# Designing a minibinder for polyribonucleotide nucleotidyltransferase

The target is polyribonucleotide nucleotidyltransferase from an Erysipelotrichia bacterium, possibly a single domain of the enzyme.

Target sequence: MIMDIVREAKVGEDFEGEVVRVEDYGAFVRLFGEVDGLCHVSRLGWDYINKASDVVKVGDKLKVRVIEIDDHGKVKVSHREFEEKPADYVERPAKVEHTDRPDNFHKGPRKFHK

Starting binder: SREEMERAARRLRRLVERARRLVERASPEEALRIYERYSKIIARRARRIVKRFGVEDLENDIPWRLYEIAKIVDRKRRAAQ

Structure prediction before any mutation:
């Protein structure tokens, strides 16, 4: 019975949460019960956002997706997946195909072919 | 260096704990003032450390620690109303 009350978020889960606190670096979003996630300012939209208060306010409803839960149970969420990506958005090197520096293990033509 | 970053992070975490203790002992109105002052200082310093050293753990840790203090302030003010 007590176990039925203790719910945990899972990576990939979507919520329509309520913004409960706004800071320059991001917003805390209530997911369910007393569980909150941190939505970093870079995850509030595809365009540059200087501070979270420019785009959200306490009390706002905000669709978010859980993108990470750390070893201490702290939940990171993202909103921008629910907004249309700008046609001119330049994808950052978000994935790491190898474990280290981008171009220095190959001597030669690969690193400067741009 | 890593040693410089770790010293700066420890100092910052001590400042967070000082803010927590002051908030816990304060009246509801004083707690809000203490939180507002300390959170601005702490967040600014945390941002500087993250920018200088690229510390991913601090980028997540400090915001959550400040959030816990903010909840203490909210509980105090709610109980006083």
């Amino acid at each position: 019975m007590i176990m039925d009350i203790v719910r945990e978020a899972k990576v990939g889960e979507d919520f329509e949460g309520e913004v409960v606190r706004v800071e320059d670096y991001g917003a805390f979003v209530r997911l369910f019960g007393e569980v909150d996630g941190l939505c970093h300012v870079s995850r509030l939209g595809w365009d540059y956002i200087n501070k979270a208060s420019d785009v959200v306010k306490v009390g706002d409803k905000l669709k978010v997706r859980v993108i990470e839960i750390d070893d201490h149970g702290k939940v990171k969420v993202s909103h921008r997946e629910f907004e249309e990506k700008p046609a001119d958005y330049v994808e950052r090197p978000a994935k790491v195909e190898h474990t280290d520096r981008p171009d220095n293990f190959h001597k030669g033509p690969r690193k400067f072919h741009k | 260096s890593r040693e410089e970053m770790e010293r700066a992070a420890r100092r910052l975490r001590r400042l967070v704990e000082r803010a927590r203790r002051l908030v816990e002992r304060a009246s509801p109105e004083e707690a809000l003032r203490i939180y507002e002052r300390y959170s601005k200082i702490i967040a600014r310093r945390a941002r500087r450390i993250v920018k200088r050293f690229g510390v991913e753990d601090l980028e997540n840790d400090i915001p959550w620690r400040l959030y816990e203090i903010a909840k203490i302030v909210d509980r105090k003010r709610r109980a006083a109303q």

None of these binders has been made or assayed; all structures and effects on binding are predictions.

## Round 1: Trp64Leu

Replacing Trp64 with leucine in binder helix 3 makes predicted affinity fall sharply relative to the parent, the best design so far and here the starting binder. Tryptophan lies across the target's strand residues Phe28, Asp36, Gly37, Leu38 and Lys74. With leucine, no reliable binding arrangement emerges. Although hydrophobic, leucine probably lacks the broad, flat face needed to cover this patch. Trp64 stays.

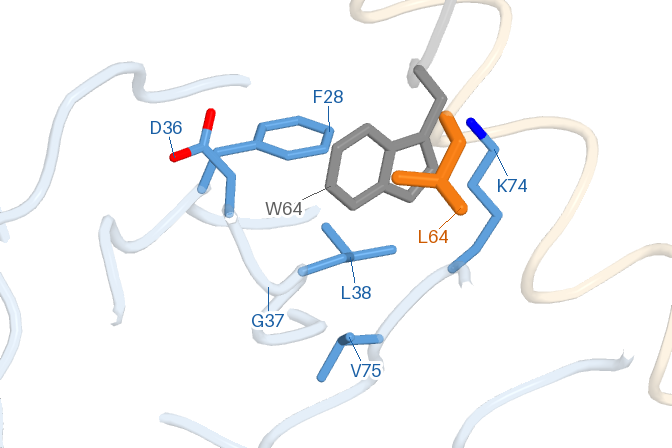
Trp64Leu near target Phe28, Leu38 and Lys74, with the old side chain gray, the new one orange and target residues blue. Here and below, any dashes link polar atoms that lie close in one sampled model; the text goes by what most predictions agree on, which may be fewer bonds.

## Round 2: Ala43Val

With Ala43Val in helix 2, the modelled interaction gets stronger. Alanine has no consistent contact with the target, whereas valine reaches the target's loop residue Tyr25. Its extra methyl groups plausibly bury some of that aromatic ring. This design becomes the parent.

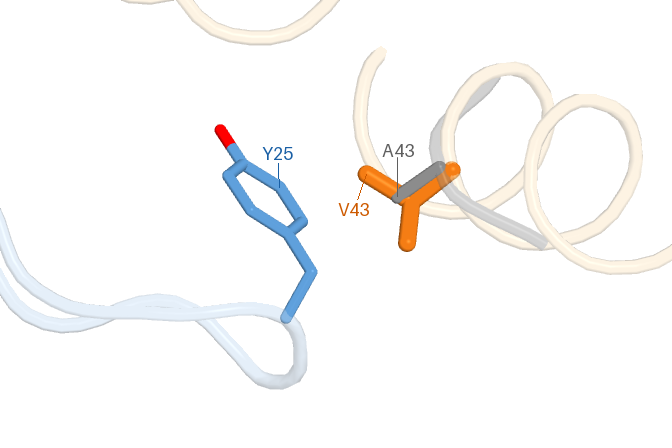
Ala43Val beside target Tyr25, with the old binder superimposed on the new pose.

## Round 3: Trp64Phe

Trp64Phe leaves predicted affinity essentially unchanged. The binder repositions, and phenylalanine keeps the contacts with target Phe28, Gly37, Leu38 and Lys74 while losing Asp36. Set beside the leucine result, this suggests that a flat, nonpolar ring supplies most of what the site needs. The parent keeps tryptophan.

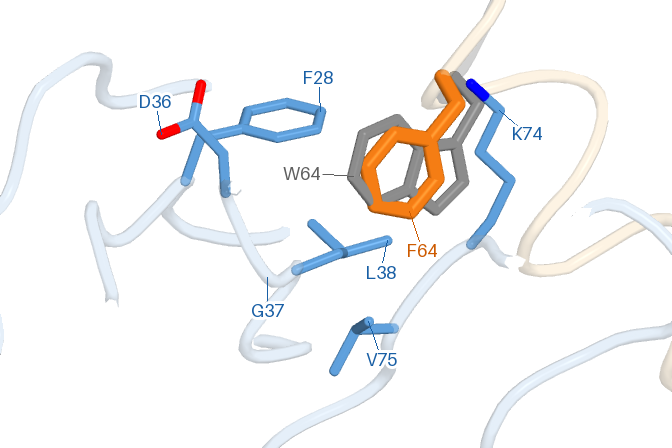
Trp64Phe with target Phe28, Gly37, Leu38 and Lys74.

## Round 4: Trp64Tyr

The Trp64Tyr replacement is strongly disfavored by the calculation. In an altered pose, tyrosine contacts target Leu38, Lys74 and Val75 and hydrogen-bonds to the Val75 backbone, but gives up Phe28, Asp36 and Gly37. Tyrosine differs from the tolerated phenylalanine only by a hydroxyl, so accommodating that polar group may pull the ring off its patch. A new hydrogen bond need not repay lost packing, and Trp64 is retained.

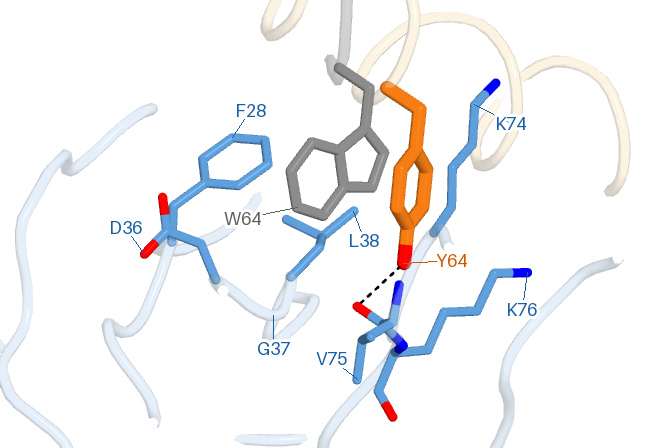
Trp64Tyr with target Phe28, Leu38, Lys74 and Val75.

## Round 5: Pro63Tyr

The variant carrying Pro63Tyr in helix 3 is predicted to bind more tightly. Both residues touch target Tyr25 and Leu38, though the binder settles differently. The larger ring may cover these partners more fully, and removing proline restores a backbone NH that could steady the helix. The contacts cannot distinguish these explanations. Tyr63 joins Val43 in the new parent.

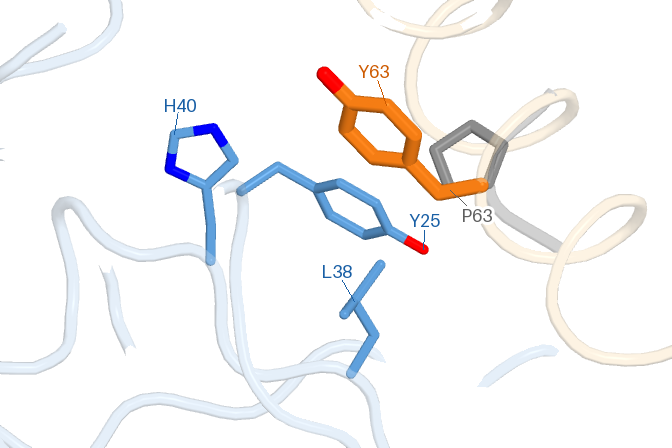
Pro63Tyr near target Tyr25, Leu38 and His40, with the old binder overlaid on the new pose.

## Round 6: Tyr67Arg

After Tyr67Arg in helix 3, the modelled interaction gets much weaker. Tyrosine rests against target Arg21, Phe28 and Asp36 and hydrogen-bonds to Asp36. Arginine, in a changed pose, still touches Phe28 and forms a salt bridge with Asp36, but brings its positive charge close to target Arg21 and Arg30. Repulsion and the loss of the ring likely outweigh the salt bridge. The parent stands.

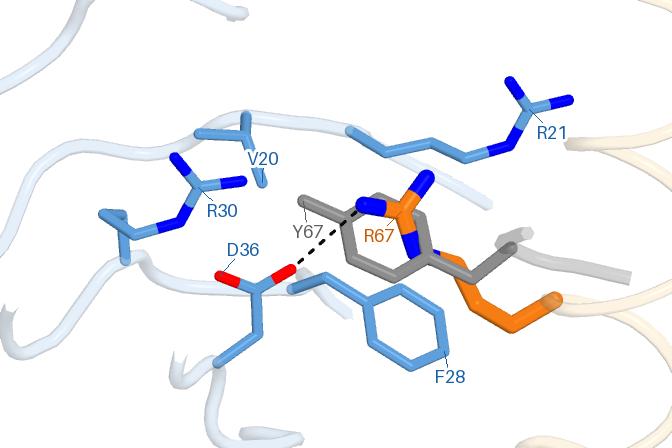
Tyr67Arg among target Arg21, Phe28, Arg30 and Asp36.

## Round 7: Ala70Leu

Ala70Leu, further along helix 3, is inferior by the score. Leucine meets target Arg21 just as alanine does, gaining no new partner, and the binder moves. The extra bulk may crowd a place where the helix approaches the target closely. Alanine is kept.

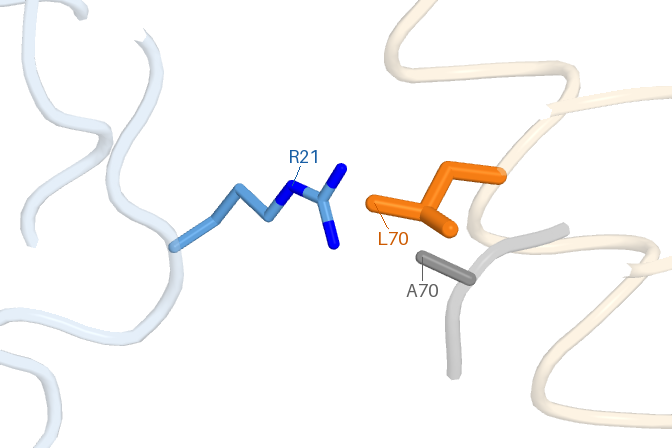
Ala70Leu next to target Arg21.

## Round 8: Arg52Leu

The calculation is indifferent to Arg52Leu in helix 2. The pose changes, but neither side chain engages the target consistently, which probably explains why removing the charge matters little. The replacement is not adopted.

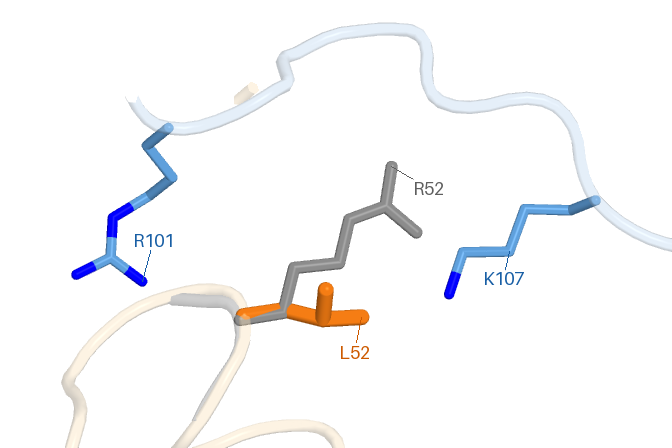
Arg52Leu with target Arg101 and Lys107, the old binder superimposed on the new pose.

## Round 9: Val50Leu

Val50Leu, also in helix 2, scores about level with the parent. Despite some movement of the binder, leucine finds no lasting target partner, and valine has none either. This conservative exchange appears to lie outside the interface, and Val50 remains.

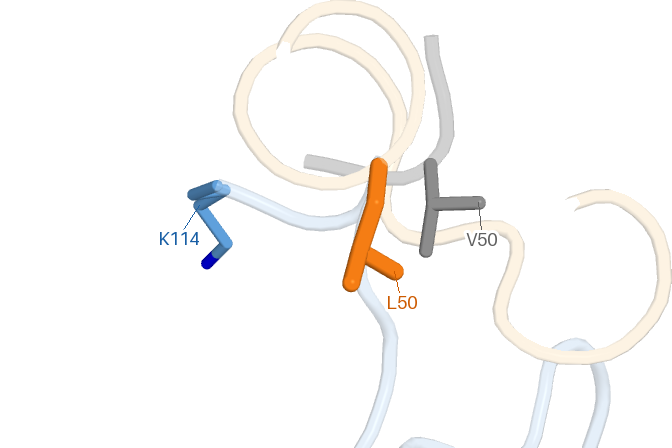
Val50Leu shown with target Lys114.

## Round 10: Tyr67Gln

Predicted affinity falls steeply with Tyr67Gln. The variant yields no dependable docked structure, so its contacts cannot be interpreted. Glutamine could in principle hydrogen-bond to target Asp36, but it has no ring to lay against target Arg21 and Phe28. Since it is neutral, the result suggests that avoiding charge repulsion is not enough here. Tyr67 stays.

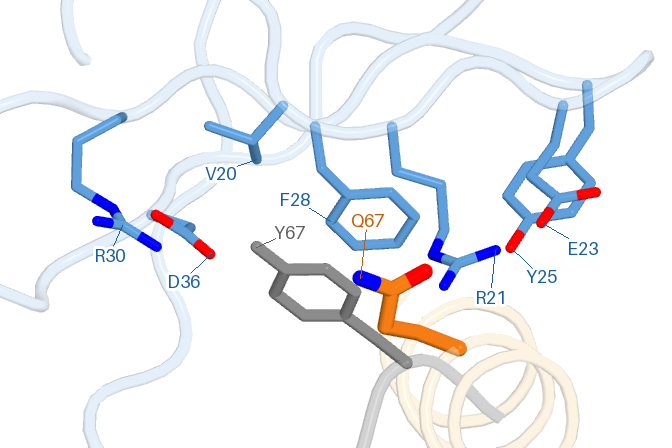
Tyr67Gln near target Arg21, Phe28, Arg30 and Asp36.

## Round 11: Tyr35Arg

Tyr35Arg in helix 2 makes little difference to the modelled interaction. Tyrosine hydrogen-bonds to target Glu23. As the binder adjusts, arginine forms a salt bridge with that glutamate but also approaches target Arg21, so attraction and repulsion may roughly cancel. The parent keeps Tyr35.

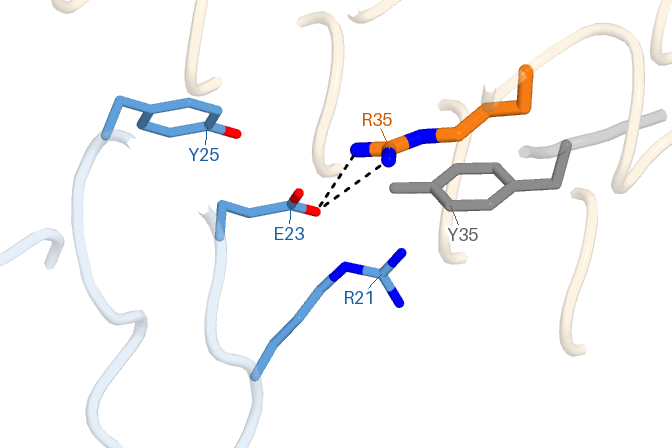
Tyr35Arg with target Arg21, Glu23 and Tyr25.

## Round 12: Asn60Gly

With Asn60Gly in helix 3, predicted affinity holds about steady. Asparagine only grazes target Leu38, Asp70 and Lys76, and glycine, in a shifted pose, has no persistent contact. The asparagine side chain therefore seems to contribute little. Glycine is not carried forward.

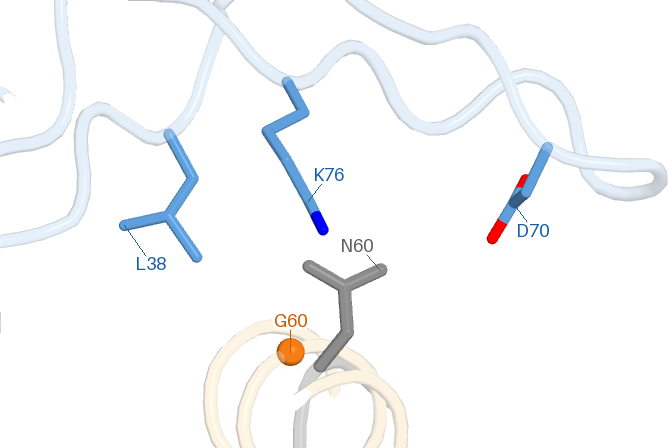
Asn60Gly near target Leu38, Asp70 and Lys76.

## Round 13: Glu59Asp

The Glu59Asp variant is predicted to bind far more weakly. In the parent, this helix 3 glutamate lightly touches target His40, its hydrogen-bond partner in the starting design. Aspartate has the same charge but is one methylene shorter; the contact disappears and the binder moves. Shorter reach and aspartate's poorer helix propensity may both matter, since so faint a contact hardly explains so large a loss. Glu59 is retained.

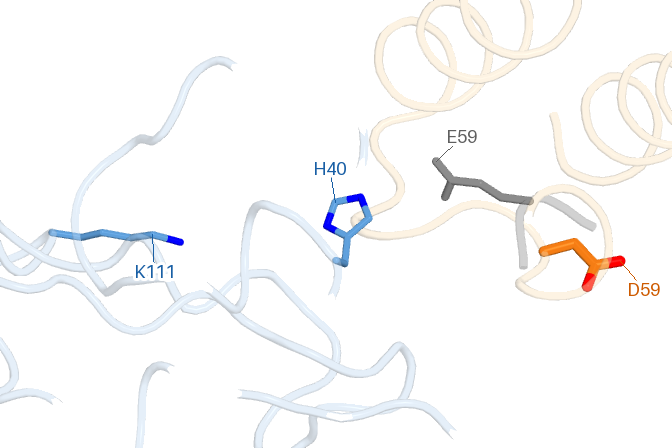
Glu59Asp with target His40 and Lys111.

## Round 14: Tyr67Asp

Tyr67Asp is far inferior by the score, and the complex has no trustworthy predicted arrangement. A negative charge might seem suited to target Arg21 and Arg30, but aspartate removes the ring and would sit near the target's own Asp36. Lost packing, perhaps compounded by repulsion, is the likely cause. The parent is unchanged.

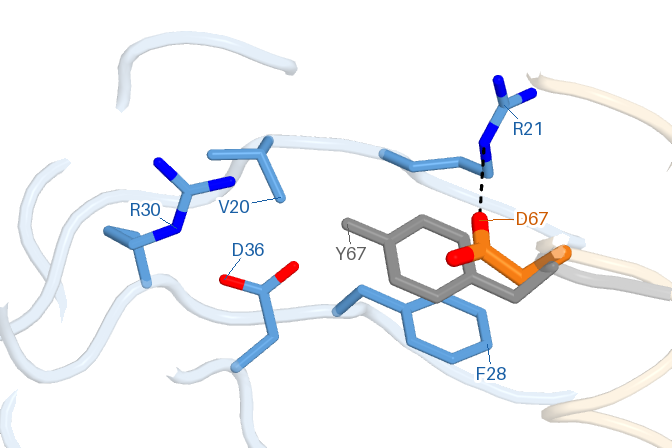
Tyr67Asp among target Arg21, Phe28, Arg30 and Asp36.

## Round 15: Tyr67His

The modelled interaction gets weaker with Tyr67His, though less severely than with the earlier replacements at this position. Histidine preserves the packing against target Arg21 and Phe28 and the hydrogen bond to Asp36, but no longer packs against Asp36. As the binder repositions, its Ala70 backbone gains a hydrogen bond to target Arg21, and its Asp57 escapes the like charge of target Glu68. These gains do not make up the loss. An aromatic ring appears important, with the larger tyrosine fitting better, and Tyr67 stays.

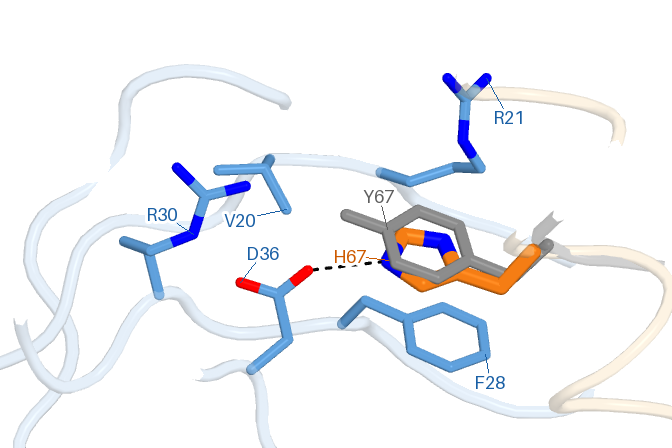
Tyr67His with target Arg21, Phe28 and Asp36.

## Round 16: Arg52Asn

Arg52Asn neither raises nor lowers predicted affinity appreciably. The pose varies, but asparagine, like arginine, makes no sustained target contact. Charged, hydrophobic and neutral polar residues all fare alike here, as expected away from the interface. Arg52 remains.

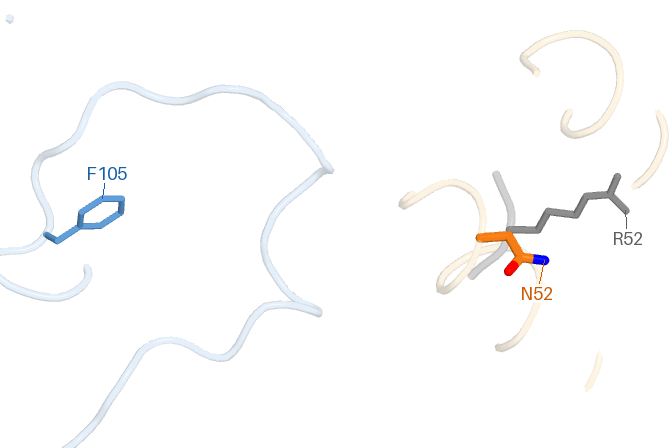
Arg52Asn shown with target Phe105.

## Round 17: Asn60Phe

Predicted affinity rises with Asn60Phe. Where asparagine merely brushes target Leu38, Asp70 and Lys76, phenylalanine nestles against them in an adjusted pose and also reaches Lys74 and Val75. The ring probably fills unused space among the hydrophobic residues and the lysines' aliphatic stems. As the earlier glycine result shows, a position that tolerates losing its side chain can still offer room for improvement. Phe60 is adopted.

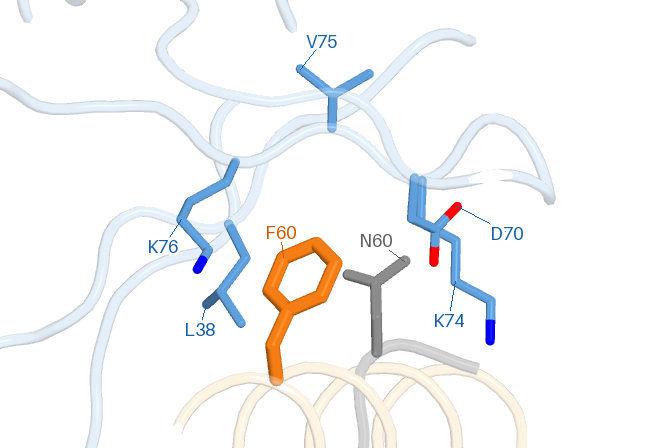
Asn60Phe with target Leu38, Asp70, Lys74, Val75 and Lys76.

## The final design

The best design combines Ala43Val, Pro63Tyr and Asn60Phe. It is predicted to bind far more tightly than the starting binder, and its interface is modelled with confidence.

Final binder: SREEMERAARRLRRLVERARRLVERASPEEALRIYERYSKIIVRRARRIVKRFGVEDLEFDIYWRLYEIAKIVDRKRRAAQ

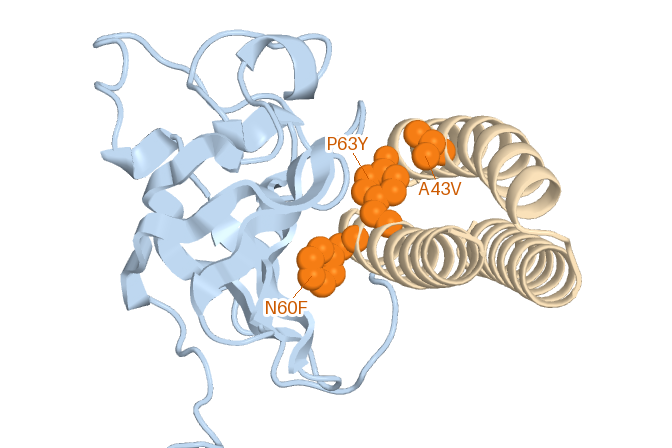
The final complex, with the target pale blue, the binder pale orange and side chains that differ from the start as orange spheres.

## What this target wants from a binder

The predictions favor a row of aromatic side chains on binder helix 3, laid against the target's strands. Position 64 needs tryptophan or phenylalanine over target Phe28, Gly37, Leu38 and Lys74. Position 67 does best with tyrosine, which combines packing against target Arg21 and Phe28 with a hydrogen bond to Asp36. Phe60 extends the covered surface to target Val75 and Lys76, while Tyr63 and helix 2's Val43 meet target Tyr25.

Around this core, the calculation favors a small alanine at binder position 70 and glutamate at 59, which hydrogen-bonds to target His40 in the final model. Position 35 accepts tyrosine or arginine opposite target Glu23. Binder Asp74 forms a salt bridge with target Arg21, although its contribution is untested. Positions 50 and 52 are insensitive to the replacements tried.

The changes to avoid, by these predictions, are leucine or tyrosine at 64, a smaller or nonaromatic residue at 67, leucine's bulk at 70 and a shortened acid at 59. On this target, added nonpolar packing at positions with room to spare is favored over trading an established ring contact for a salt bridge or hydrogen bond.